The target is a bacterial WXG100 family type VII secretion target.

Target sequence: MATRVERGGIEECVKKINSAIEQLTSAATEINSSMDELPNYWEGAAYDNARSTYEEEYQTLLTTTVPEAVGNFRDYINQCMEKIIEIDEQLAGN

Starting binder: MDREALARFRRRVARRLSRFVSTLRRFARSFASSSSDGGAFAVASFVSRASSLIFRFIRRLRKA

Computed backbone of the complex, before any changes:
Amino acid sequence: MATRVERGGIEECVKKINSAIEQLTSAATEINSSMDELPNYWEGAAYDNARSTYEEEYQTLLTTTVPEAVGNFRDYINQCMEKIIEIDEQLAGN
Amino acid sequence: MDREALARFRRRVARRLSRFVSTLRRFARSFASSSSDGGAFAVASFVSRASSLIFRFIRRLRKA
């Protein structure tokens, strides 16, 4: 059952999620750097529109909102694991 | 204005945005393997919404 993952399996999942956070952060940095280059290729209204859209709608999403949300979901898994371990210990060790 | 340089820039940004979405989707799969409750549904909903917004930006870049 998906909800009954062994401790080692949960720890491996958390490691994969932490790796995903690093990859998301690195990708966001690369995208930011690309958008900073935009003035070198565009001038006028098209540049202002694309840059403004990125800054207003996407920059925070990519650099902050998504990585933080993924981290919060990871923390939720860890909290669930800690509760399961406590219950298992109570049942086993009485 | 160098149209070729602009096209290369648009493709580069689009590729990087697509990789971001792919990473999100891998996260959702990893999370689902560890949870089958409302948390897995919340993650799937979040990833779907974020992906949709990001693909909309990719489409804007390709049309500009």
């Amino acid at each position: 059952m998906a909800t009954r993952v062994e401790r080692g399996g949960i720890e491996e999942c958390v490691k994969k999620i932490n790796s995903a956070i690093e990859q998301l952060t690195s990708a966001a940095t690369e995208i930011n750097s690309s958008m900073d280059e935009l003035p070198n290729y565009w001038e006028g209204a098209a540049y202002d529109n694309a840059r403004s859209t990125y800054e207003e709608e996407y920059q925070t999403l990519l650099t902050t909102t998504v990585p933080e949300a993924v981290g919060n979901f990871r923390d939720y898994i860890n909290q669930c694991m800690e509760k399961i371990i406590e219950i298992d210990e109570q049942l086993a060790g009485n | 204005m160098d149209r070729e340089a602009l096209a290369r820039f648009r493709r580069r940004v689009a590729r990087r945005l697509s990789r971001f979405v792919s990473t999100l989707r891998r996260f959702a799969r990893s999370f689902a393997s560890s949870s089958s409750d409302g948390g897995a549904f919340a993650v799937a909903s979040f990833v779907s919404r974020a992906s949709s917004l990001i693909f909309r930006f990719i489409r804007r870049l390709r049309k500009a």

All structures and binding outcomes here are computer predictions, not measurements.

## Trial 1: Positions 20 and 36

Does F20Y+S36A make the binder stickier in the prediction? No, it is about equally sticky. Binder position 20, in the first helix, lies against target L24, L62 and V66. Tyrosine keeps that packing and adds a hydrogen bond to the backbone of target L62, but loses target A27. In the binder's loop, A36 only grazes target Y76. The starting design remains the incumbent, the best so far.

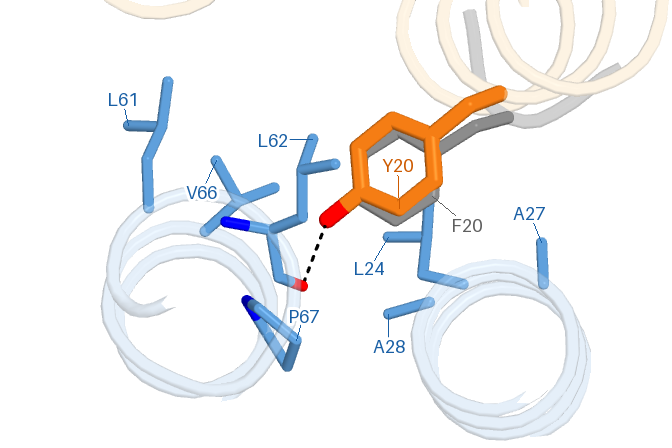
F20Y near target L24, L62 and V66, with the old side chain gray, the new one orange and target residues blue. Here and below, any dashes link polar atoms that lie close in one sampled model; a bond that most other predictions lack is treated as absent in the text.

## Trial 2: Positions 17, 20 and 60

Does L17M+F20W+R60S weaken or strengthen predicted binding? It weakens it greatly. Binder M17 adds target Y54 to its contact with I31, and binder W20 keeps phenylalanine's partners while hydrogen bonding to target L24's backbone. In the second helix, however, serine gives up arginine's packing on target T53 and salt bridge with E57. That loss may matter, as may tryptophan's bulk, but the trial cannot separate them.

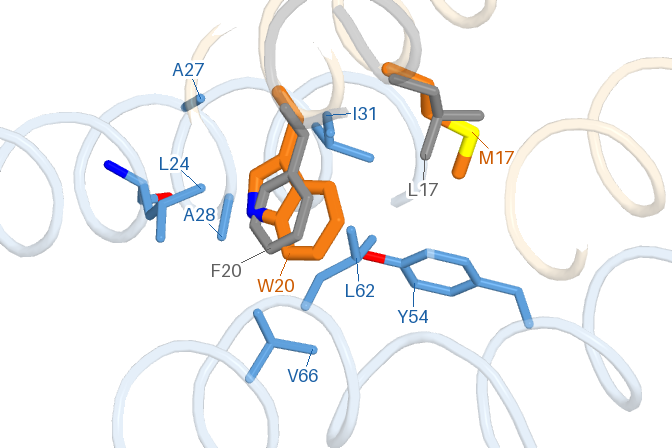
F20W and L17M beside target L24, I31, Y54 and L62.

## Trial 3: Positions 23 and 26

What does T23I+R26Y do to the modelled strength of the complex? It strengthens it. Both sites are in the binder's first helix. Isoleucine keeps threonine's contacts with target A20 and L24 and adds Q23. Tyrosine trades arginine's hydrogen bond to target Q23 for packing on K16 and A20. More nonpolar surface plausibly suits this patch, and the pair enters the incumbent.

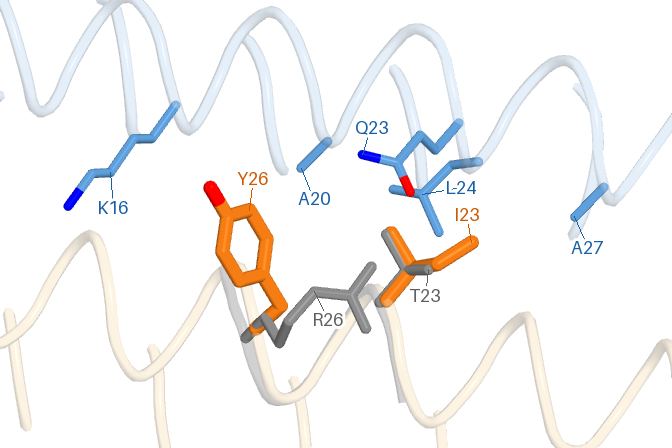
T23I and R26Y beside target K16, A20, Q23 and L24.

## Trial 4: Positions 13, 30 and 34

Is V13R+S30W+S34Q predicted to improve on the incumbent? No, it is a large step backward, with no reliable bound arrangement. In the incumbent, binder V13 rests on target M35, and binder S30 and S34 touch target K16 and C13 respectively. All three replacements are larger, and one puts a charge against methionine. Crowding or a buried charge could be responsible.

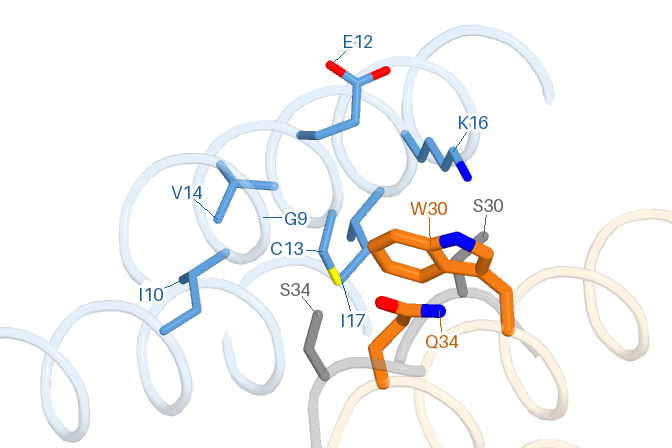
S30W and S34Q laid onto the earlier design's pose, near target C13, K16 and I17.

## Trial 5: Positions 6, 17 and 27

Is L6Q+L17D+F27L positive, negative or null for predicted affinity? Strongly negative, most likely, and the model cannot place the binder with confidence. Three hydrophobic contacts change at once: binder L6 on target W42 and Y47, binder L17 on target I31, and binder F27 on target I17, V70 and F73. Aspartate against isoleucine looks especially costly, though that is only an inference.

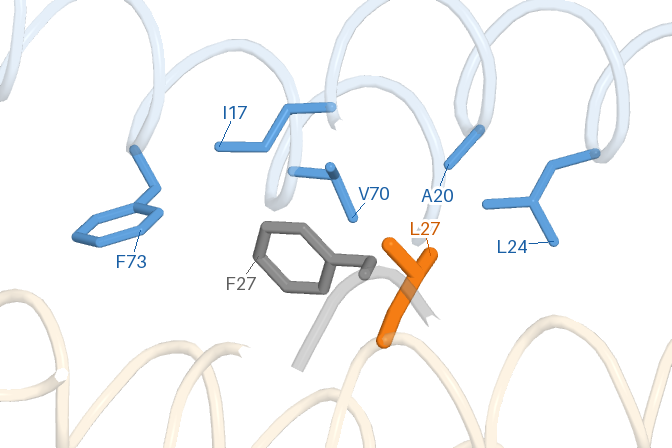
F27L near target I17, V70 and F73.

## Trial 6: Positions 1, 9 and 26

By the model's estimate, does M1Y+F9W+Y26D strengthen, weaken or preserve binding? It preserves it. Binder Y1 adds target Y41 to its W42 contact. Binder W9 swaps target Y41 for W42 and hydrogen bonds to the backbone of target S34. Binder D26 lets go of target K16 and A20. Either gains offset losses or these contacts matter little, and the incumbent stays.

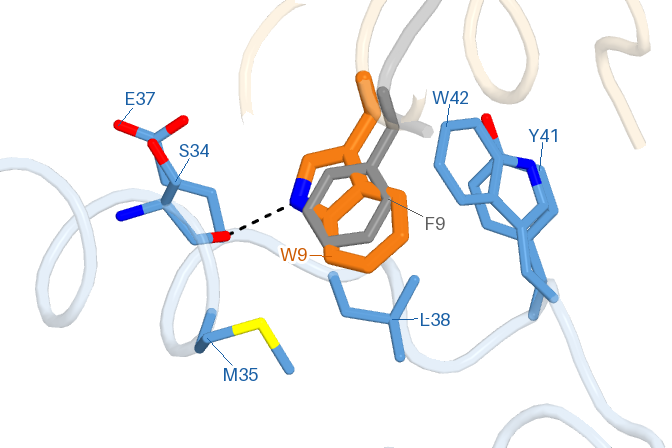
F9W beside target S34, L38, Y41 and W42.

## Trial 7: Positions 6, 12 and 60

Is the binder expected to be stickier with L6Y+R12F+R60H? No, much less sticky. Binder Y6 gains a hydrogen bond to target Y41's backbone, but three salt bridges disappear: binder R12 with target E37, binder R60 with target E57 and, indirectly, binder R19 with target E30. The new F12 and H60 merely pack on target S34 and A50. Losing several charge pairs along this acidic surface may explain the drop.

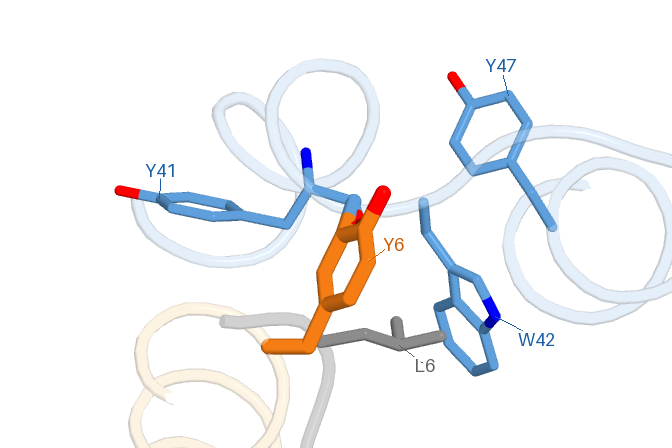
L6Y beside target Y41, W42 and Y47.

## Trial 8: Positions 1, 20 and 50

Does M1F+F20Y+A50N weaken or strengthen binding in the model? It strengthens it, and all three substitutions are carried forward. Binder F1 stays on target W42, while binder N50 brushes target L61 and V66. Binder Y20 again hydrogen bonds to target L62's backbone and now also reaches I31. Nearby, binder F31 and F46 pick up target I17 and V70 respectively. Because F20Y brought no gain in trial 1, its companions or the changed background probably contribute.

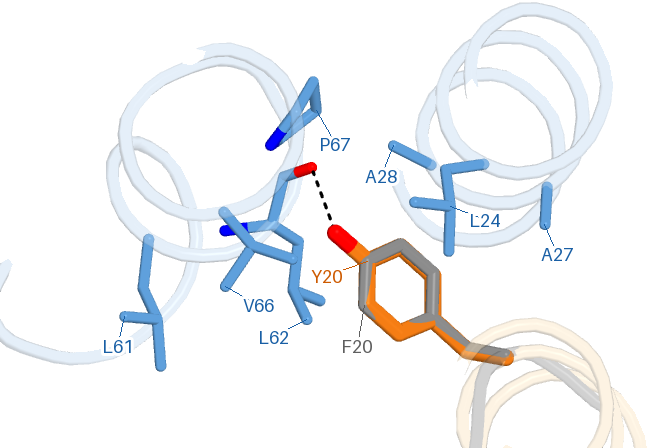
F20Y among target L24, L62 and V66.

## Trial 9: Positions 31, 34 and 46

What does F31L+S34R+F46Y do to the complex's predicted strength? It weakens it sharply, leaving no trustworthy docking. In the incumbent, binder F31 covers target I17, F73 and I77, binder F46 covers target V66, A69, V70 and F73, and binder S34 touches target C13. Shrinking one ring and adding a hydroxyl to the other may disturb the cluster around target F73.

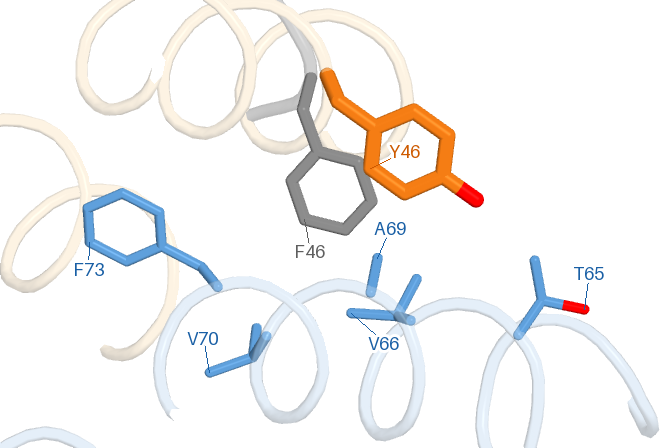
F46Y near target V66, A69, V70 and F73.

## Trial 10: Positions 11, 34 and 52

Does R11E+S34R+S52R beat the incumbent in the prediction? No, they are roughly equal. Binder positions 11 and 52 have no lasting contact with the target before or after. Binder R34, at the end of the first helix, keeps target C13 and adds G9. Arginine can evidently fit here, so it is unlikely to explain trial 9 by itself.

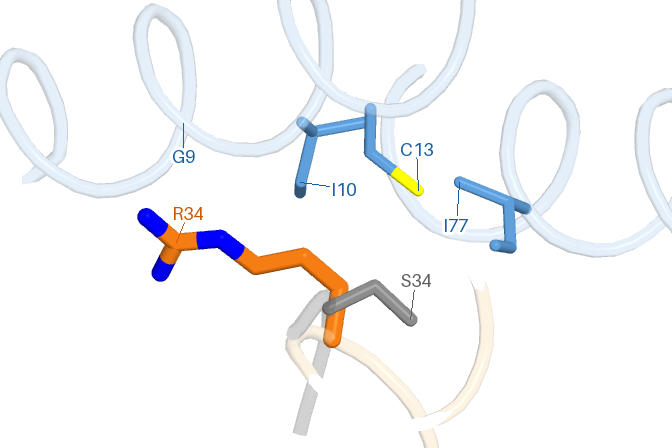
S34R beside target G9 and C13.

## Trial 11: Positions 6, 9 and 34

How does L6A+F9G+S34R rate for computed affinity? Positive, most likely, and it becomes the incumbent. Binder A6 still touches target W42. Binder G9 gives up phenylalanine's packing on target S34, M35 and L38, but binder V13 extends to target S34 and L38, and binder R10 meets target W42. Binder R34 now hydrogen bonds to target G9's backbone. Smaller side chains may let the helix settle more comfortably, although no substitution is tested alone.

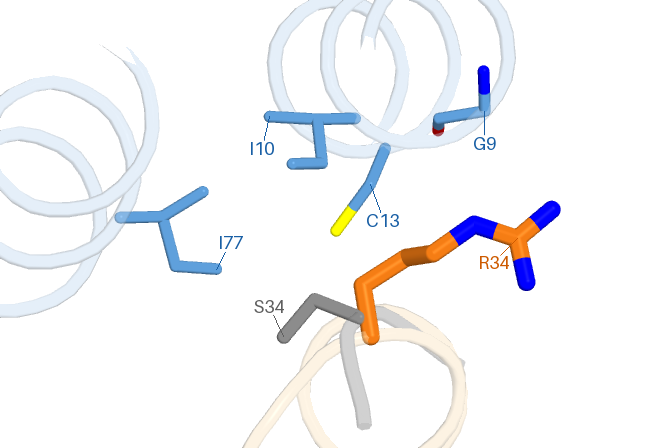
S34R with target G9, I10 and C13.

## Trial 12: Positions 1 and 42

Is F1T+A42V estimated to strengthen, weaken or preserve binding? It preserves it, by this estimate. Threonine at the binder's tip abandons target W42 and E43, while binder V42 turns a glancing contact with target F73 into real packing. Binder R34 also loses its backbone hydrogen bond. These changes may cancel or may each be small, and neither substitution is kept.

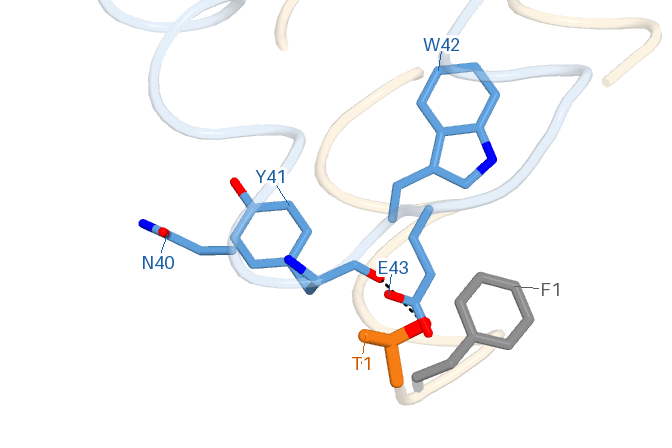
F1T near target W42 and E43.

## Trial 13: Positions 19 and 60

Does R19E+R60Q make for a stickier binder in the model? No, it is about as sticky. Binder E19 puts a like charge near target E30, but binder R16 takes over the salt bridge, which may compensate. Binder Q60 loses arginine's hydrogen bond to target T53 and only skims N49, A50 and T53. Neither arginine looks essential in this incumbent, which cautions against blaming position 60 alone for trials 2 and 7.

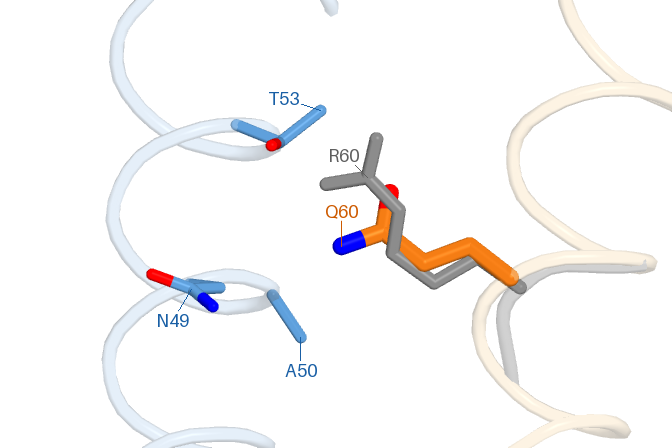
R60Q beside target N49, A50 and T53.

## Trial 14: Positions 2 and 46

Does D2S+F46Y weaken or strengthen the expected binding? Neither, it holds steady. Binder position 2 just grazes target Y41 either way. Binder Y46 keeps target A69 and F73 but loses V66 and V70, while binder F1 gains target N40 and Y41. With tyrosine tolerated here, F31L becomes the leading suspect in trial 9, though the background differs.

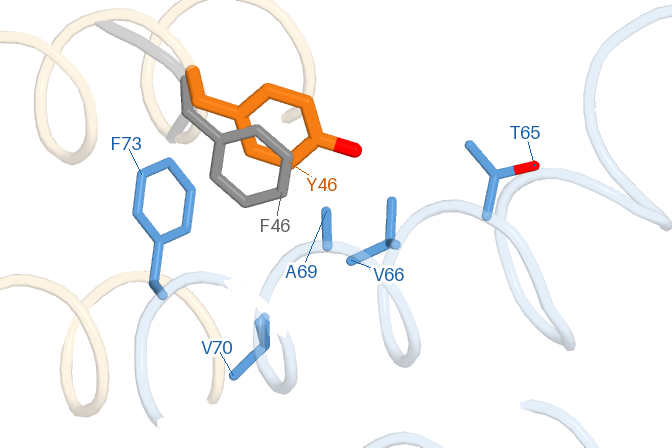
F46Y beside target A69 and F73.

## Trial 15: Positions 10, 19 and 46

What does R10E+R19E+F46D do to the computed strength of the complex? It weakens it severely, and no dependable bound structure emerges. R19E was tolerated in trial 13, which points toward the other two. Binder R10 had rested on target W42, and aspartate at binder position 46 puts a charge where a ring covered target V66, A69, V70 and F73. The combined negative charge may also repel the target's glutamates.

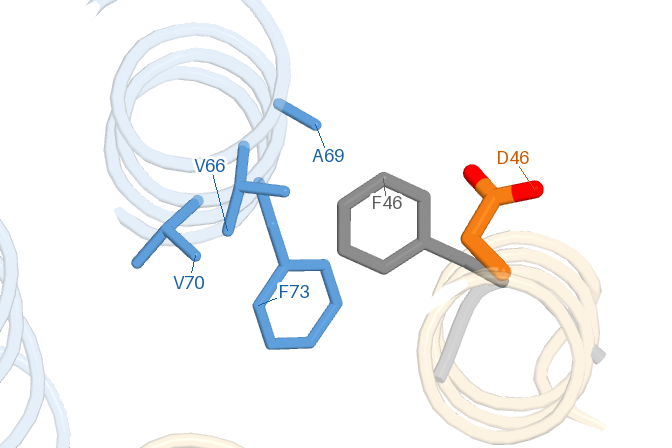
F46D near target V66, A69, V70 and F73.

## Trial 16: Positions 26 and 34

Is Y26D+R34T a predicted improvement on the incumbent? No, it is roughly equal. Binder D26 again releases target K16 and A20. Binder T34 loses the hydrogen bond to target G9 but packs on I10 and C13. Two level results with Y26D suggest that I23 matters more in trial 3's gain, and R34 seems replaceable too.

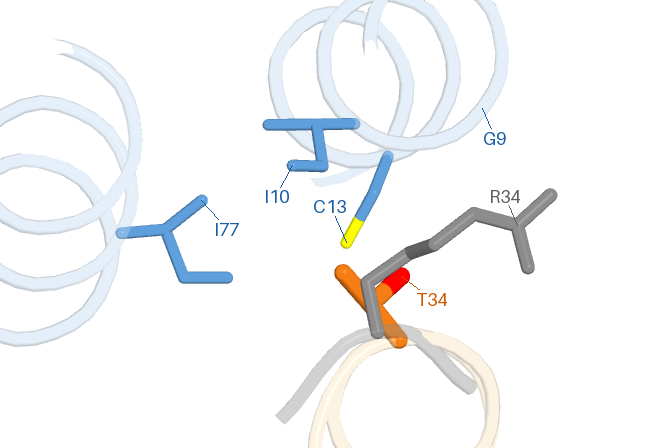
R34T beside target G9, I10 and C13.

## Trial 17: Positions 18 and 46

Is S18L+F46Y positive, negative or null for modelled affinity? Null, most likely. Binder position 18 makes no stable target contact as serine or leucine. Binder Y46 once more holds target A69 and F73 while losing V66 and V70. The hydroxyl seems acceptable but offers no evident benefit, so the incumbent stays.

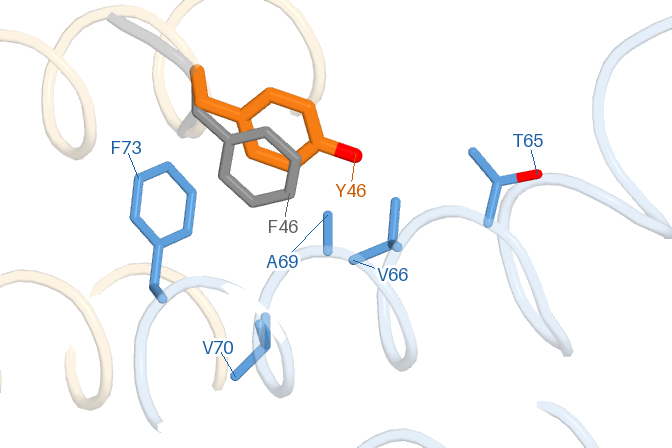
F46Y with target V66, A69, V70 and F73.

## What the target wants

The best design comes from trial 11 and carries M1F+L6A+F9G+F20Y+T23I+R26Y+S34R+A50N. It is predicted to bind far better than the start, with a confidently modelled interface.

Final binder: FDREAAARGRRRVARRLSRYVSILRYFARSFASRSSDGGAFAVASFVSRNSSLIFRFIRRLRKA

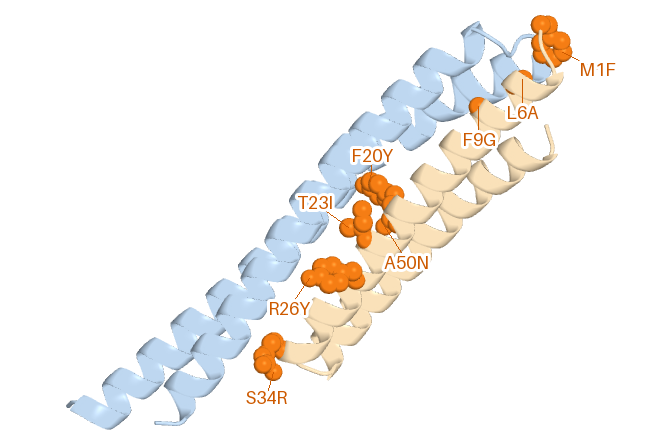
The final complex, with the target pale blue, the binder pale orange and side chains that differ from the start as orange spheres.

The predictions favor a long hydrophobic face. Binder F27, F31 and F46 surround target F73, with either phenylalanine or tyrosine serving at 46. Binder V13 and L17 cover target M35 and I31, and I23 lies on target A20 and L24. Binder Y20 combines packing with a hydrogen bond to target L62's backbone. Binder I54 and F57 cover target L62, Y54 and Y58, though neither is varied here.

At the edges, the predictions favor small residues at binder positions 6 and 9, at least together with R34, and retain an arginine paired with target E30. Binder positions 1, 26 and 34 accept varied side chains. The changes to avoid, each seen only in combination, are charges at binder positions 13, 17 or 46, leucine in place of F27 or F31, tryptophan at 20 or 30, and the loss of several salt bridges at once.